# Designing a minibinder against a plasmid stabilization protein

The target is a plasmid stabilization protein from unclassified Euryarchaeota, possibly a single domain of it.

Target sequence: MGPRAVAAEKALQPKQRKKLEWWIARLKQDAFAGDQIPKALIPPQLATRSGLPAPIANAWRFELPLAHRGVYTVQSTPGIGAVVLILEILSHKDYDRLFGYG

Starting minibinder: SREQTRKNMKELLTEVVDLLKSSSDEEWVSNYKEKIEQVKTDSRFTPAQRAENVAYLTKLLPAFIDSAELLINFLEMIIAN

Predicted structure:
């Protein structure tokens, strides 16, 4: 989990945290289980806010209770394989702001 | 084995993180490049794996050239996976 996702996790309610744990386990089995965000819609701020070089090659999302969303990227690493980096856990409002309504 | 290769790669990346954490802002690029030279002969890996690891680590340098701390954070996220 990236640093912004770690900070957001601390504010989650128990139901959201339990679903997040379910998604983490699911993504370890299948990194592509979420919904792919079209590359043209990936804001450069997603990478730079997380301390990654922009632009990132891919982004994916998944749903959490109370209209929250997790946003992640998949990185290929020799010897390890596909690595899921959860970059953001956002309320509906913060998601819309990052992805183009604010 | 695949498990041993995964373990060896996490060890390598941990060594890179430790090197970067112990390096000054002026030295880290030079130290990182020296580490890449060592990877070329790292007996934990086959020759094909060494080439792949060298290419991977070499690619990361320009992506993170402005900040060793950002590279450290990226690698720590990979290792924790």
């Amino acid at each position: 989990m990236g640093p912004r996702a770690v900070a957001a996790e601390k504010a989650l309610q128990p139901k959201q945290r339990k679903k997040l744990e379910w998604w983490i386990a699911r993504l370890k089995q299948d990194a592509f289980a979420g919904d792919q965000i079209p590359k043209a819609l990936i804001p450069p701020q997603l990478a730079t806010r997380s301390g990654l070089p922009a632009p990132i090659a891919n982004a994916w999302r998944f749903e959490l209770p109370l209209a929250h969303r997790g946003v992640y990227t998949v990185q290929s690493t020799p010897g390890i394989g596909a690595v899921v980096l959860i970059l953001e856990i956002l309320s509906h409002k913060d998601y819309d702001r990052l992805f183009g309504y604010g | 084995s695949r498990e041993q290769t995964r373990k060896n790669m996490k060890e390598l990346l941990t060594e890179v993180v430790d090197l970067l954490k112990s390096s000054s802002d002026e030295e880290w690029v030079s130290n990182y490049k020296e580490k890449i030279e060592q990877v070329k002969t790292d007996s934990r890996f086959t020759p094909a794996q060494r080439a792949e690891n060298v290419a991977y680590l070499t690619k990361l340098l320009p992506a993170f050239i402005d900040s060793a701390e950002l590279l450290i954070n990226f690698l720590e996220m990979i290792i924790a996976n």

Every structure and outcome here is inferred from computer modelling, and none is measured.

## The target's P53 loop and neighbouring strands

The first design makes the change A63Q in the binder's helix 3, where alanine rests against target P53. When it is introduced into the starting design, our first incumbent, predicted binding holds steady. Glutamine keeps the proline contact, so there seems to be room for a longer polar side chain. The incumbent stays, as it does after any tie or loss.

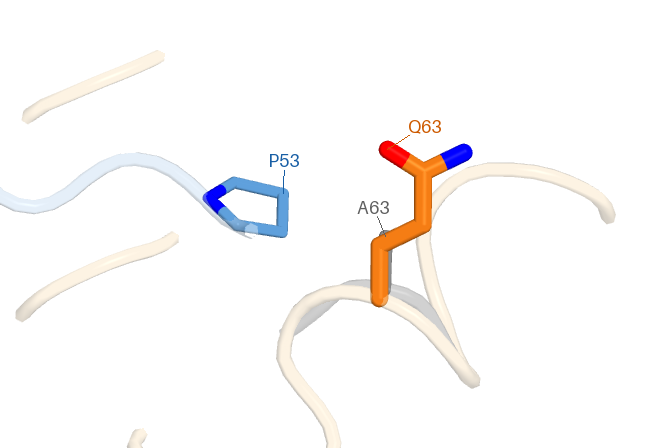
A63Q beside target P53, with the old side chain in gray, the new one in orange and target residues in blue. In every panel, a dashed line is a polar contact in that particular model; the text counts only contacts that most of the models share.

I78A shortens a helix 4 residue that lies against target T77, V83 and L85. It would seem to leave predicted affinity lower. Alanine only grazes these residues and target I80, probably leaving a nonpolar patch underfilled. A new hydrogen bond from binder N81 to the backbone of target V84 does not make up the difference.

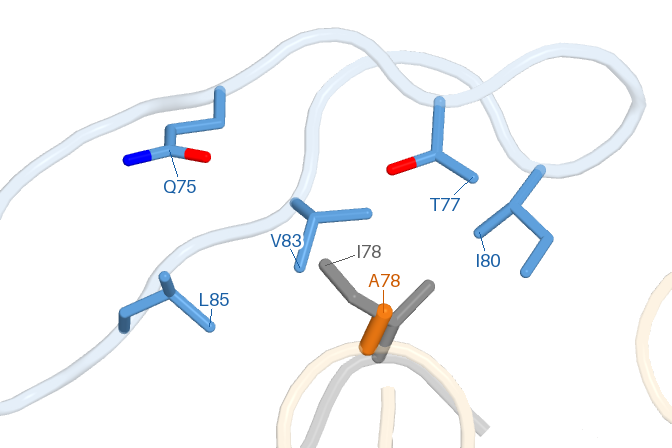
I78A among target Q75, T77, I80, V83 and L85.

F74L, also in helix 4, replaces a ring that contacts target L52, Q75 and L85. Upon this change, the complex is predicted to form about as readily. Leucine holds only target L52, which suggests that the ring's other contacts are not indispensable.

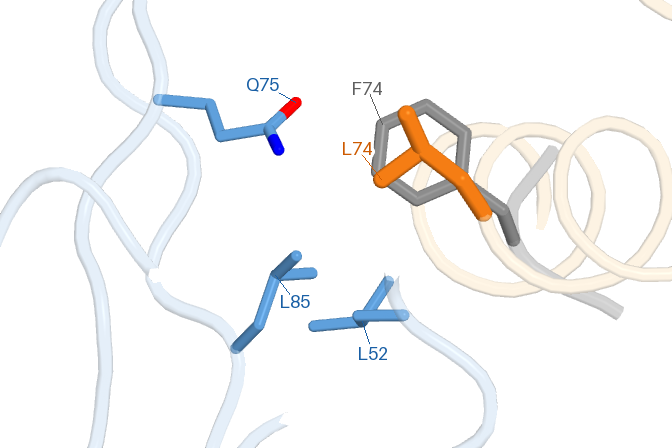
F74L with target L52, Q75 and L85.

A63G/F74S trims both the alanine on target P53 and that same ring. Compared with the incumbent, it is predicted to reduce affinity. Glycine hardly reaches target P53 and serine merely brushes target G51 and L52, although binder Y56 gains a hydrogen bond to target T77. Lost nonpolar packing is a likely cause, but glycine can also loosen a helix, and the two changes cannot be separated.

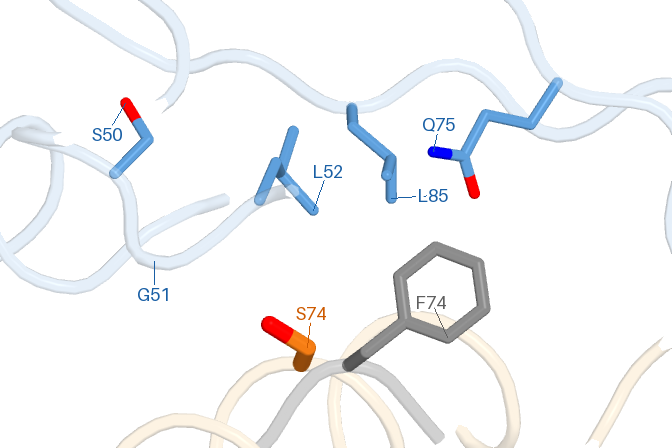
F74S near target G51, L52, Q75 and L85.

## Binder helices 1 to 3

N31D alters a helix 2 residue with no lasting target contact. With it in the incumbent, modelled binding is essentially unchanged. Aspartate makes no stable contact either, so the added charge is probably too remote to matter.

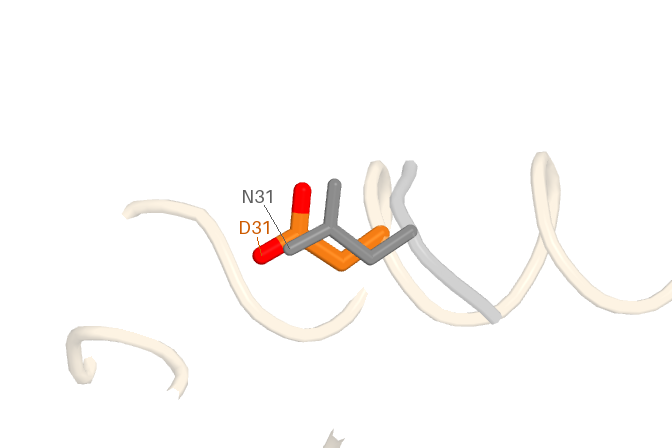
N31D, with no target residue close enough to be drawn.

L13P changes a helix 1 leucine that lightly touches target T77 and I80. It appears to leave predicted affinity far lower, and the model cannot place the binder reliably. Proline lacks the backbone NH needed for helical hydrogen bonding, so it may distort the helix that meets target I80.

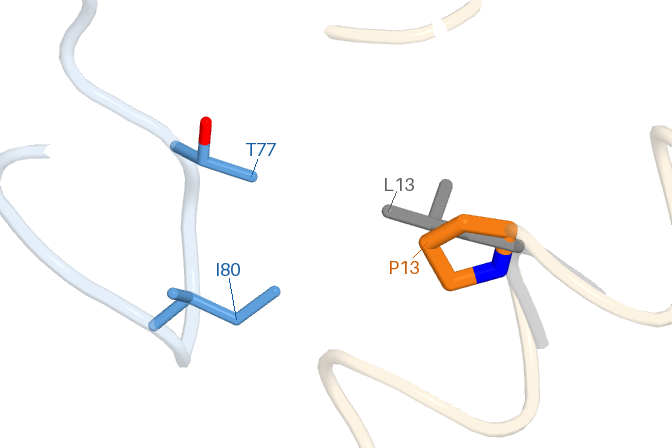
L13P, overlaid on the incumbent's pose, near target T77 and I80.

Y56E/A63L changes two helix 3 residues, the tyrosine against target T77 and P78 and the alanine against target P53. The complex is then predicted to form much less readily. No dependable binding arrangement emerges. Trading an aromatic face for a charge could spoil the packing on target P78, but leucine at binder position 63 may also contribute.

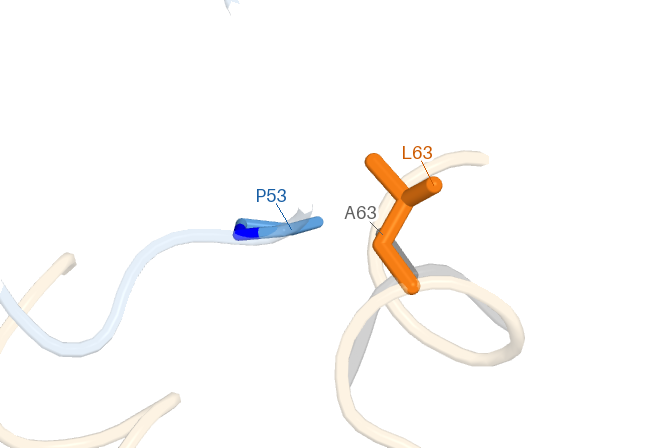
A63L, overlaid on the incumbent's pose, beside target P53.

## The target's strands and the loop between them

N53I/N81M replaces a helix 3 asparagine that skims target P78 and the terminal asparagine that rests on target V83. Relative to the incumbent, the pair is predicted to weaken binding. Isoleucine still only skims target P78, methionine contacts target V83 and V84, and binder M77 now meets target M1. These contacts do not explain the decline.

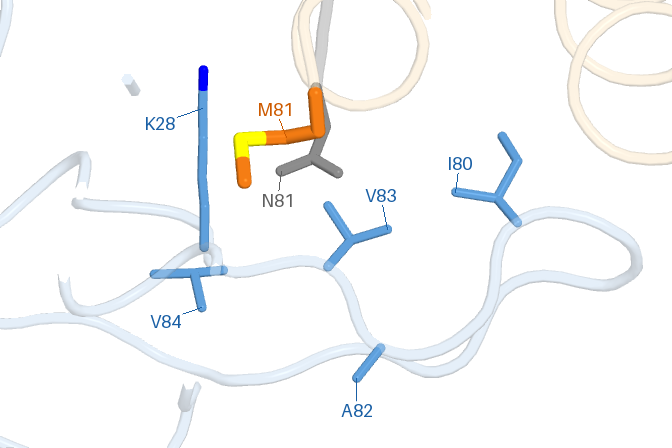
N81M near target K28, I80, A82, V83 and V84.

F74I returns to the ring on target L52, Q75 and L85. When this change enters the incumbent, predicted binding declines. Isoleucine retains only target L52, and binder Y56 again hydrogen-bonds to target T77. Leucine kept the same target contact without penalty, so shape may be the difference: isoleucine branches next to the backbone and fits less comfortably in a helix.

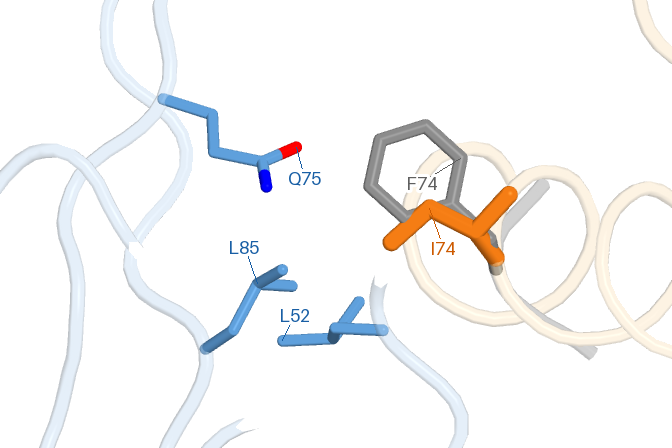
F74I with target L52, Q75 and L85.

A63L/I78K combines changes at the alanine on target P53 and the isoleucine on target T77, V83 and L85. It would seem to leave modelled affinity far lower. The complex has no trustworthy arrangement. Burying lysine's charge against valine and leucine is a plausible cost, though A63L, never tried alone, cannot be cleared.

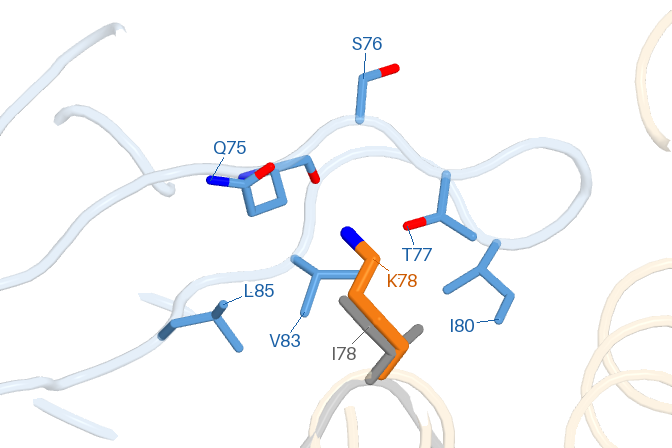
I78K, overlaid on the incumbent's pose, among target Q75, T77, V83 and L85.

Y56L/I78E replaces the tyrosine on target T77 and P78 along with that same isoleucine. Upon these changes, the complex is expected to form much less readily. Again the binder's placement is uncertain. Glutamate would have to shed water to enter the nonpolar patch, while leucine offers target P78 no ring, and either could matter.

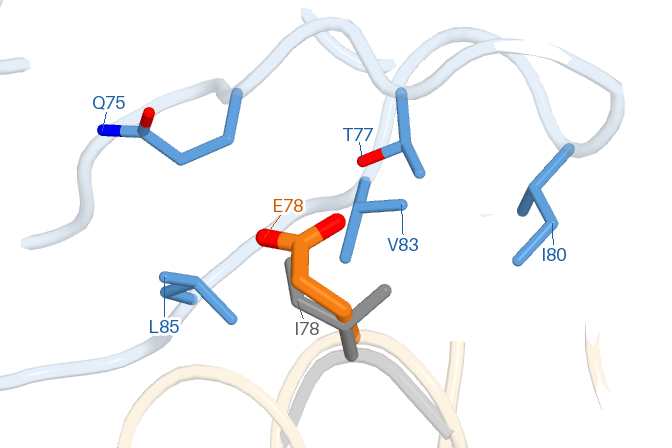
I78E, overlaid on the incumbent's pose, near target T77, I80, V83 and L85.

L13I/Y56W changes the leucine just touching target T77 and I80 and the tyrosine against target T77 and P78. Compared with the incumbent, it is predicted to preserve affinity. Both new residues repeat their predecessors' contacts, consistent with binder position 56 accepting a larger aromatic ring.

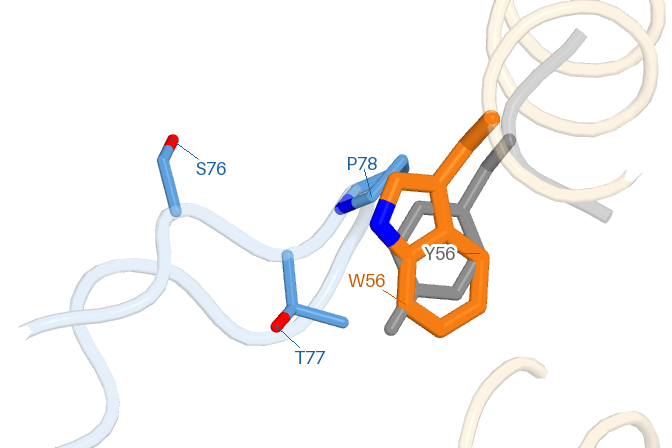
Y56W with target S76, T77 and P78.

Y56F removes only the hydroxyl from the ring lying on target T77 and P78. When it is introduced, predicted binding improves, and this design becomes the incumbent. Phenylalanine keeps both contacts, while binder I78 loses its contact with target T77. Aromatic faces pack well on proline, and dropping the hydroxyl may lower the cost of burying the ring, although the contacts alone do not show why it wins.

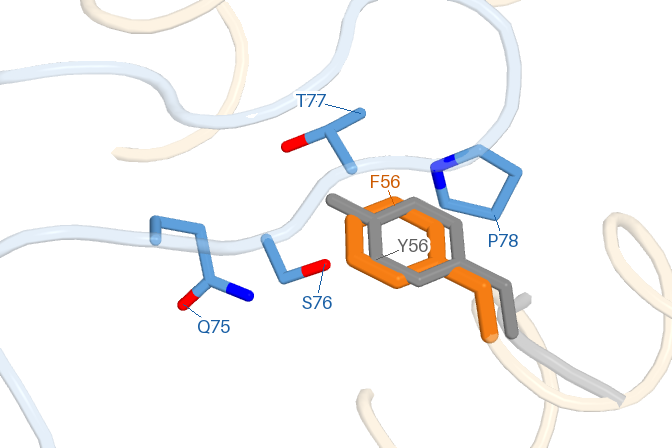
Y56F with target Q75, S76, T77 and P78.

I78E now comes alone, replacing an isoleucine that in the new incumbent rests on target V83. It appears to leave predicted affinity far lower, with no convincing bound structure. Glutamate is thus sufficient to do the damage in this background, supporting the inference that the patch disfavors a buried charge.

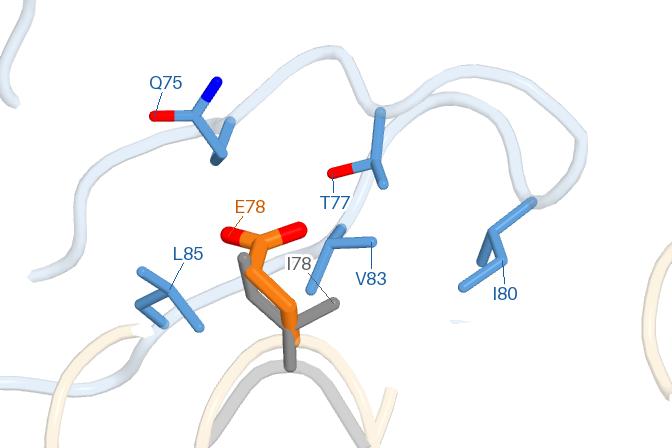
I78E, overlaid on the incumbent's pose, among target Q75, T77, I80, V83 and L85.

## Binder helix 1 and target I80

R6V replaces an arginine that both leans on target I80 and hydrogen-bonds to its backbone. With valine there, the complex is predicted to form about as readily. The packing survives and the hydrogen bond goes, suggesting that this bond adds little over contact with water.

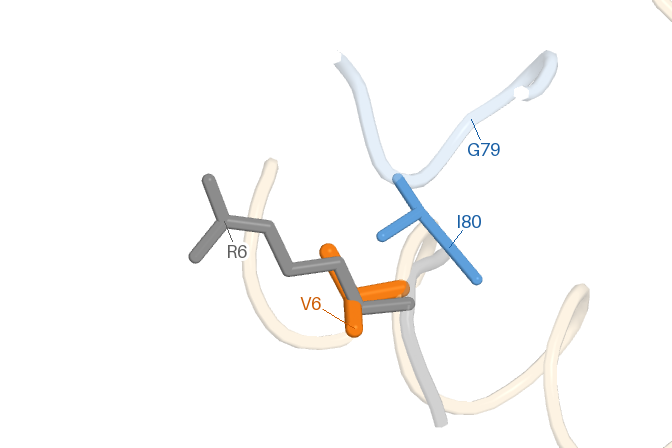
R6V beside target G79 and I80.

K10Q, one turn along, neutralizes a lysine that also lies against target I80. Set against the incumbent, it is expected to maintain affinity. Glutamine keeps the contact, binder I78 regains target T77, and binder T5 loses target G79. The lysine probably contributes through its carbon chain more than its charge.

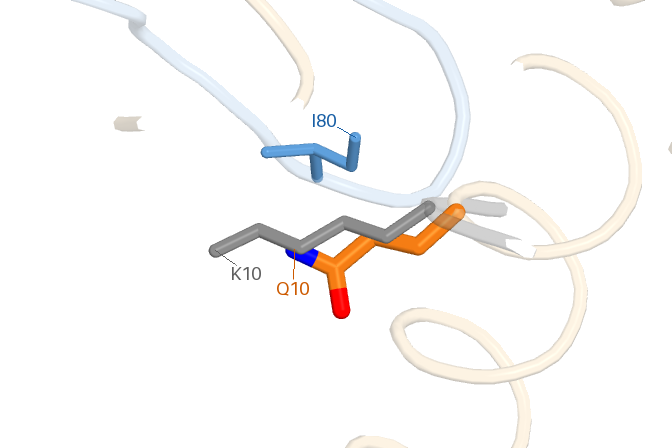
K10Q beside target I80.

## The target loops at G51 and P78

A68P/L70N changes two helix 4 residues, an alanine with no persistent target contact and a leucine against target G51. When the pair is added, predicted binding improves, making this design the incumbent, with Y56F retained. Proline stays off the target, asparagine keeps the contact with target G51, and binder I78 recovers target T77. Proline is often tolerated near a helix's start and might set its orientation, while asparagine may suit the exposed backbone of a glycine. Neither change can be credited individually.

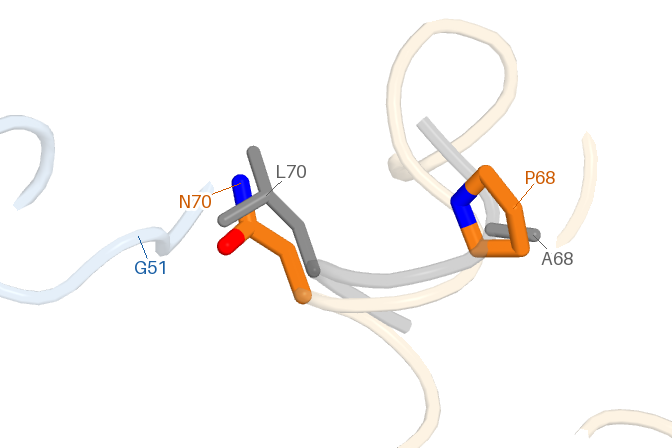
A68P and L70N, shown with target G51.

E52W/N53R alters the helix 3 glutamate that contacts target P78 and the adjacent asparagine that just reaches it. The pair would seem to leave computed affinity far lower. The model settles on no reliable complex. Two bulky side chains may crowd this target loop, or the shift toward positive charge may be unfavorable.

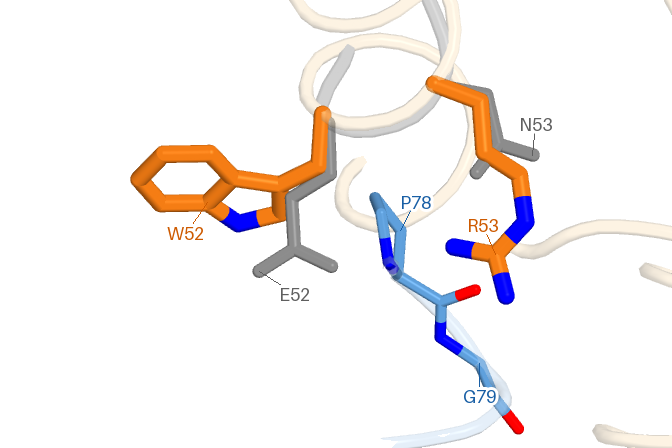
E52W and N53R, overlaid on the incumbent's pose, near target P78 and G79.

F64M replaces the helix 3 ring that lies against target P53. Upon this change, the complex is predicted to form much less readily. Methionine makes no sustained target contact, and binder F74 now touches target P53. A flexible nonpolar chain apparently cannot stand in for a flat ring against this proline.

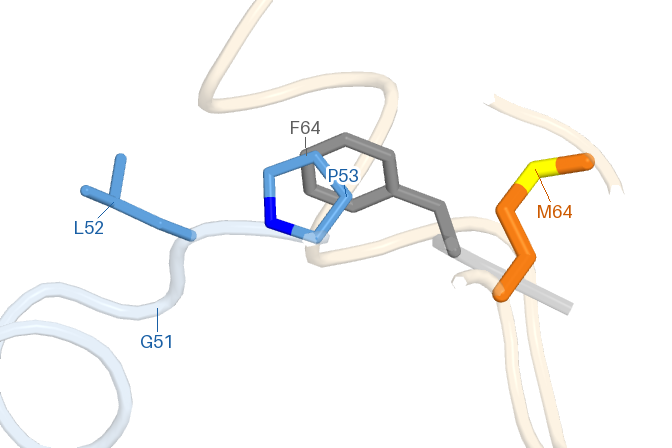
F64M near target G51, L52 and P53.

## The whole interface

The best design carries Y56F/A68P/L70N. It is predicted to bind far better than the starting design, and its interface is modelled with confidence.

Final minibinder: SREQTRKNMKELLTEVVDLLKSSSDEEWVSNYKEKIEQVKTDSRFTPAQRAENVAFLTKLLPAFIDSPENLINFLEMIIAN

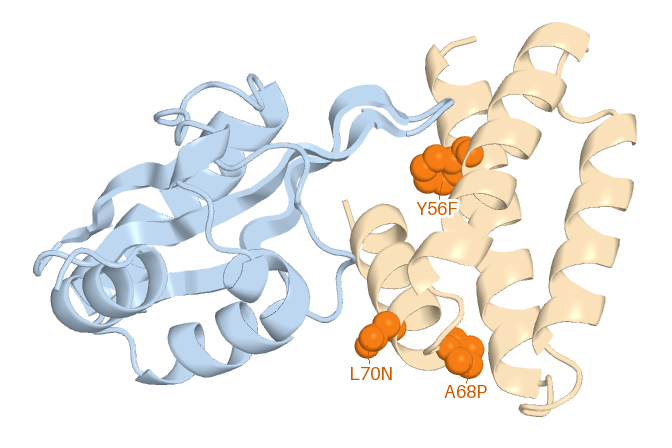
The final complex, with the target in pale blue, the binder in pale orange and side chains that differ from the start as orange spheres.

The predictions favor a binder that meets two target prolines with aromatic rings, F56 on target P78 and F64 on target P53. They also favor a sizeable nonpolar residue at binder position 78, against target T77 and V83, and phenylalanine or leucine at binder position 74, against target L52.

Around these anchors there is latitude. Binder position 63 accepts alanine or glutamine, and helix 1 can contact target I80 without the charge at position 6 or that at position 10. Binder P68 and N70 are favored as a pair.

The predictions argue against alanine or a charge at binder position 78, isoleucine at 74, methionine at 64 and proline at 13. They also caution against the bulky W52/R53 pair and, less certainly, against leucine at 63 or a non-aromatic residue at 56, which appear only alongside other changes.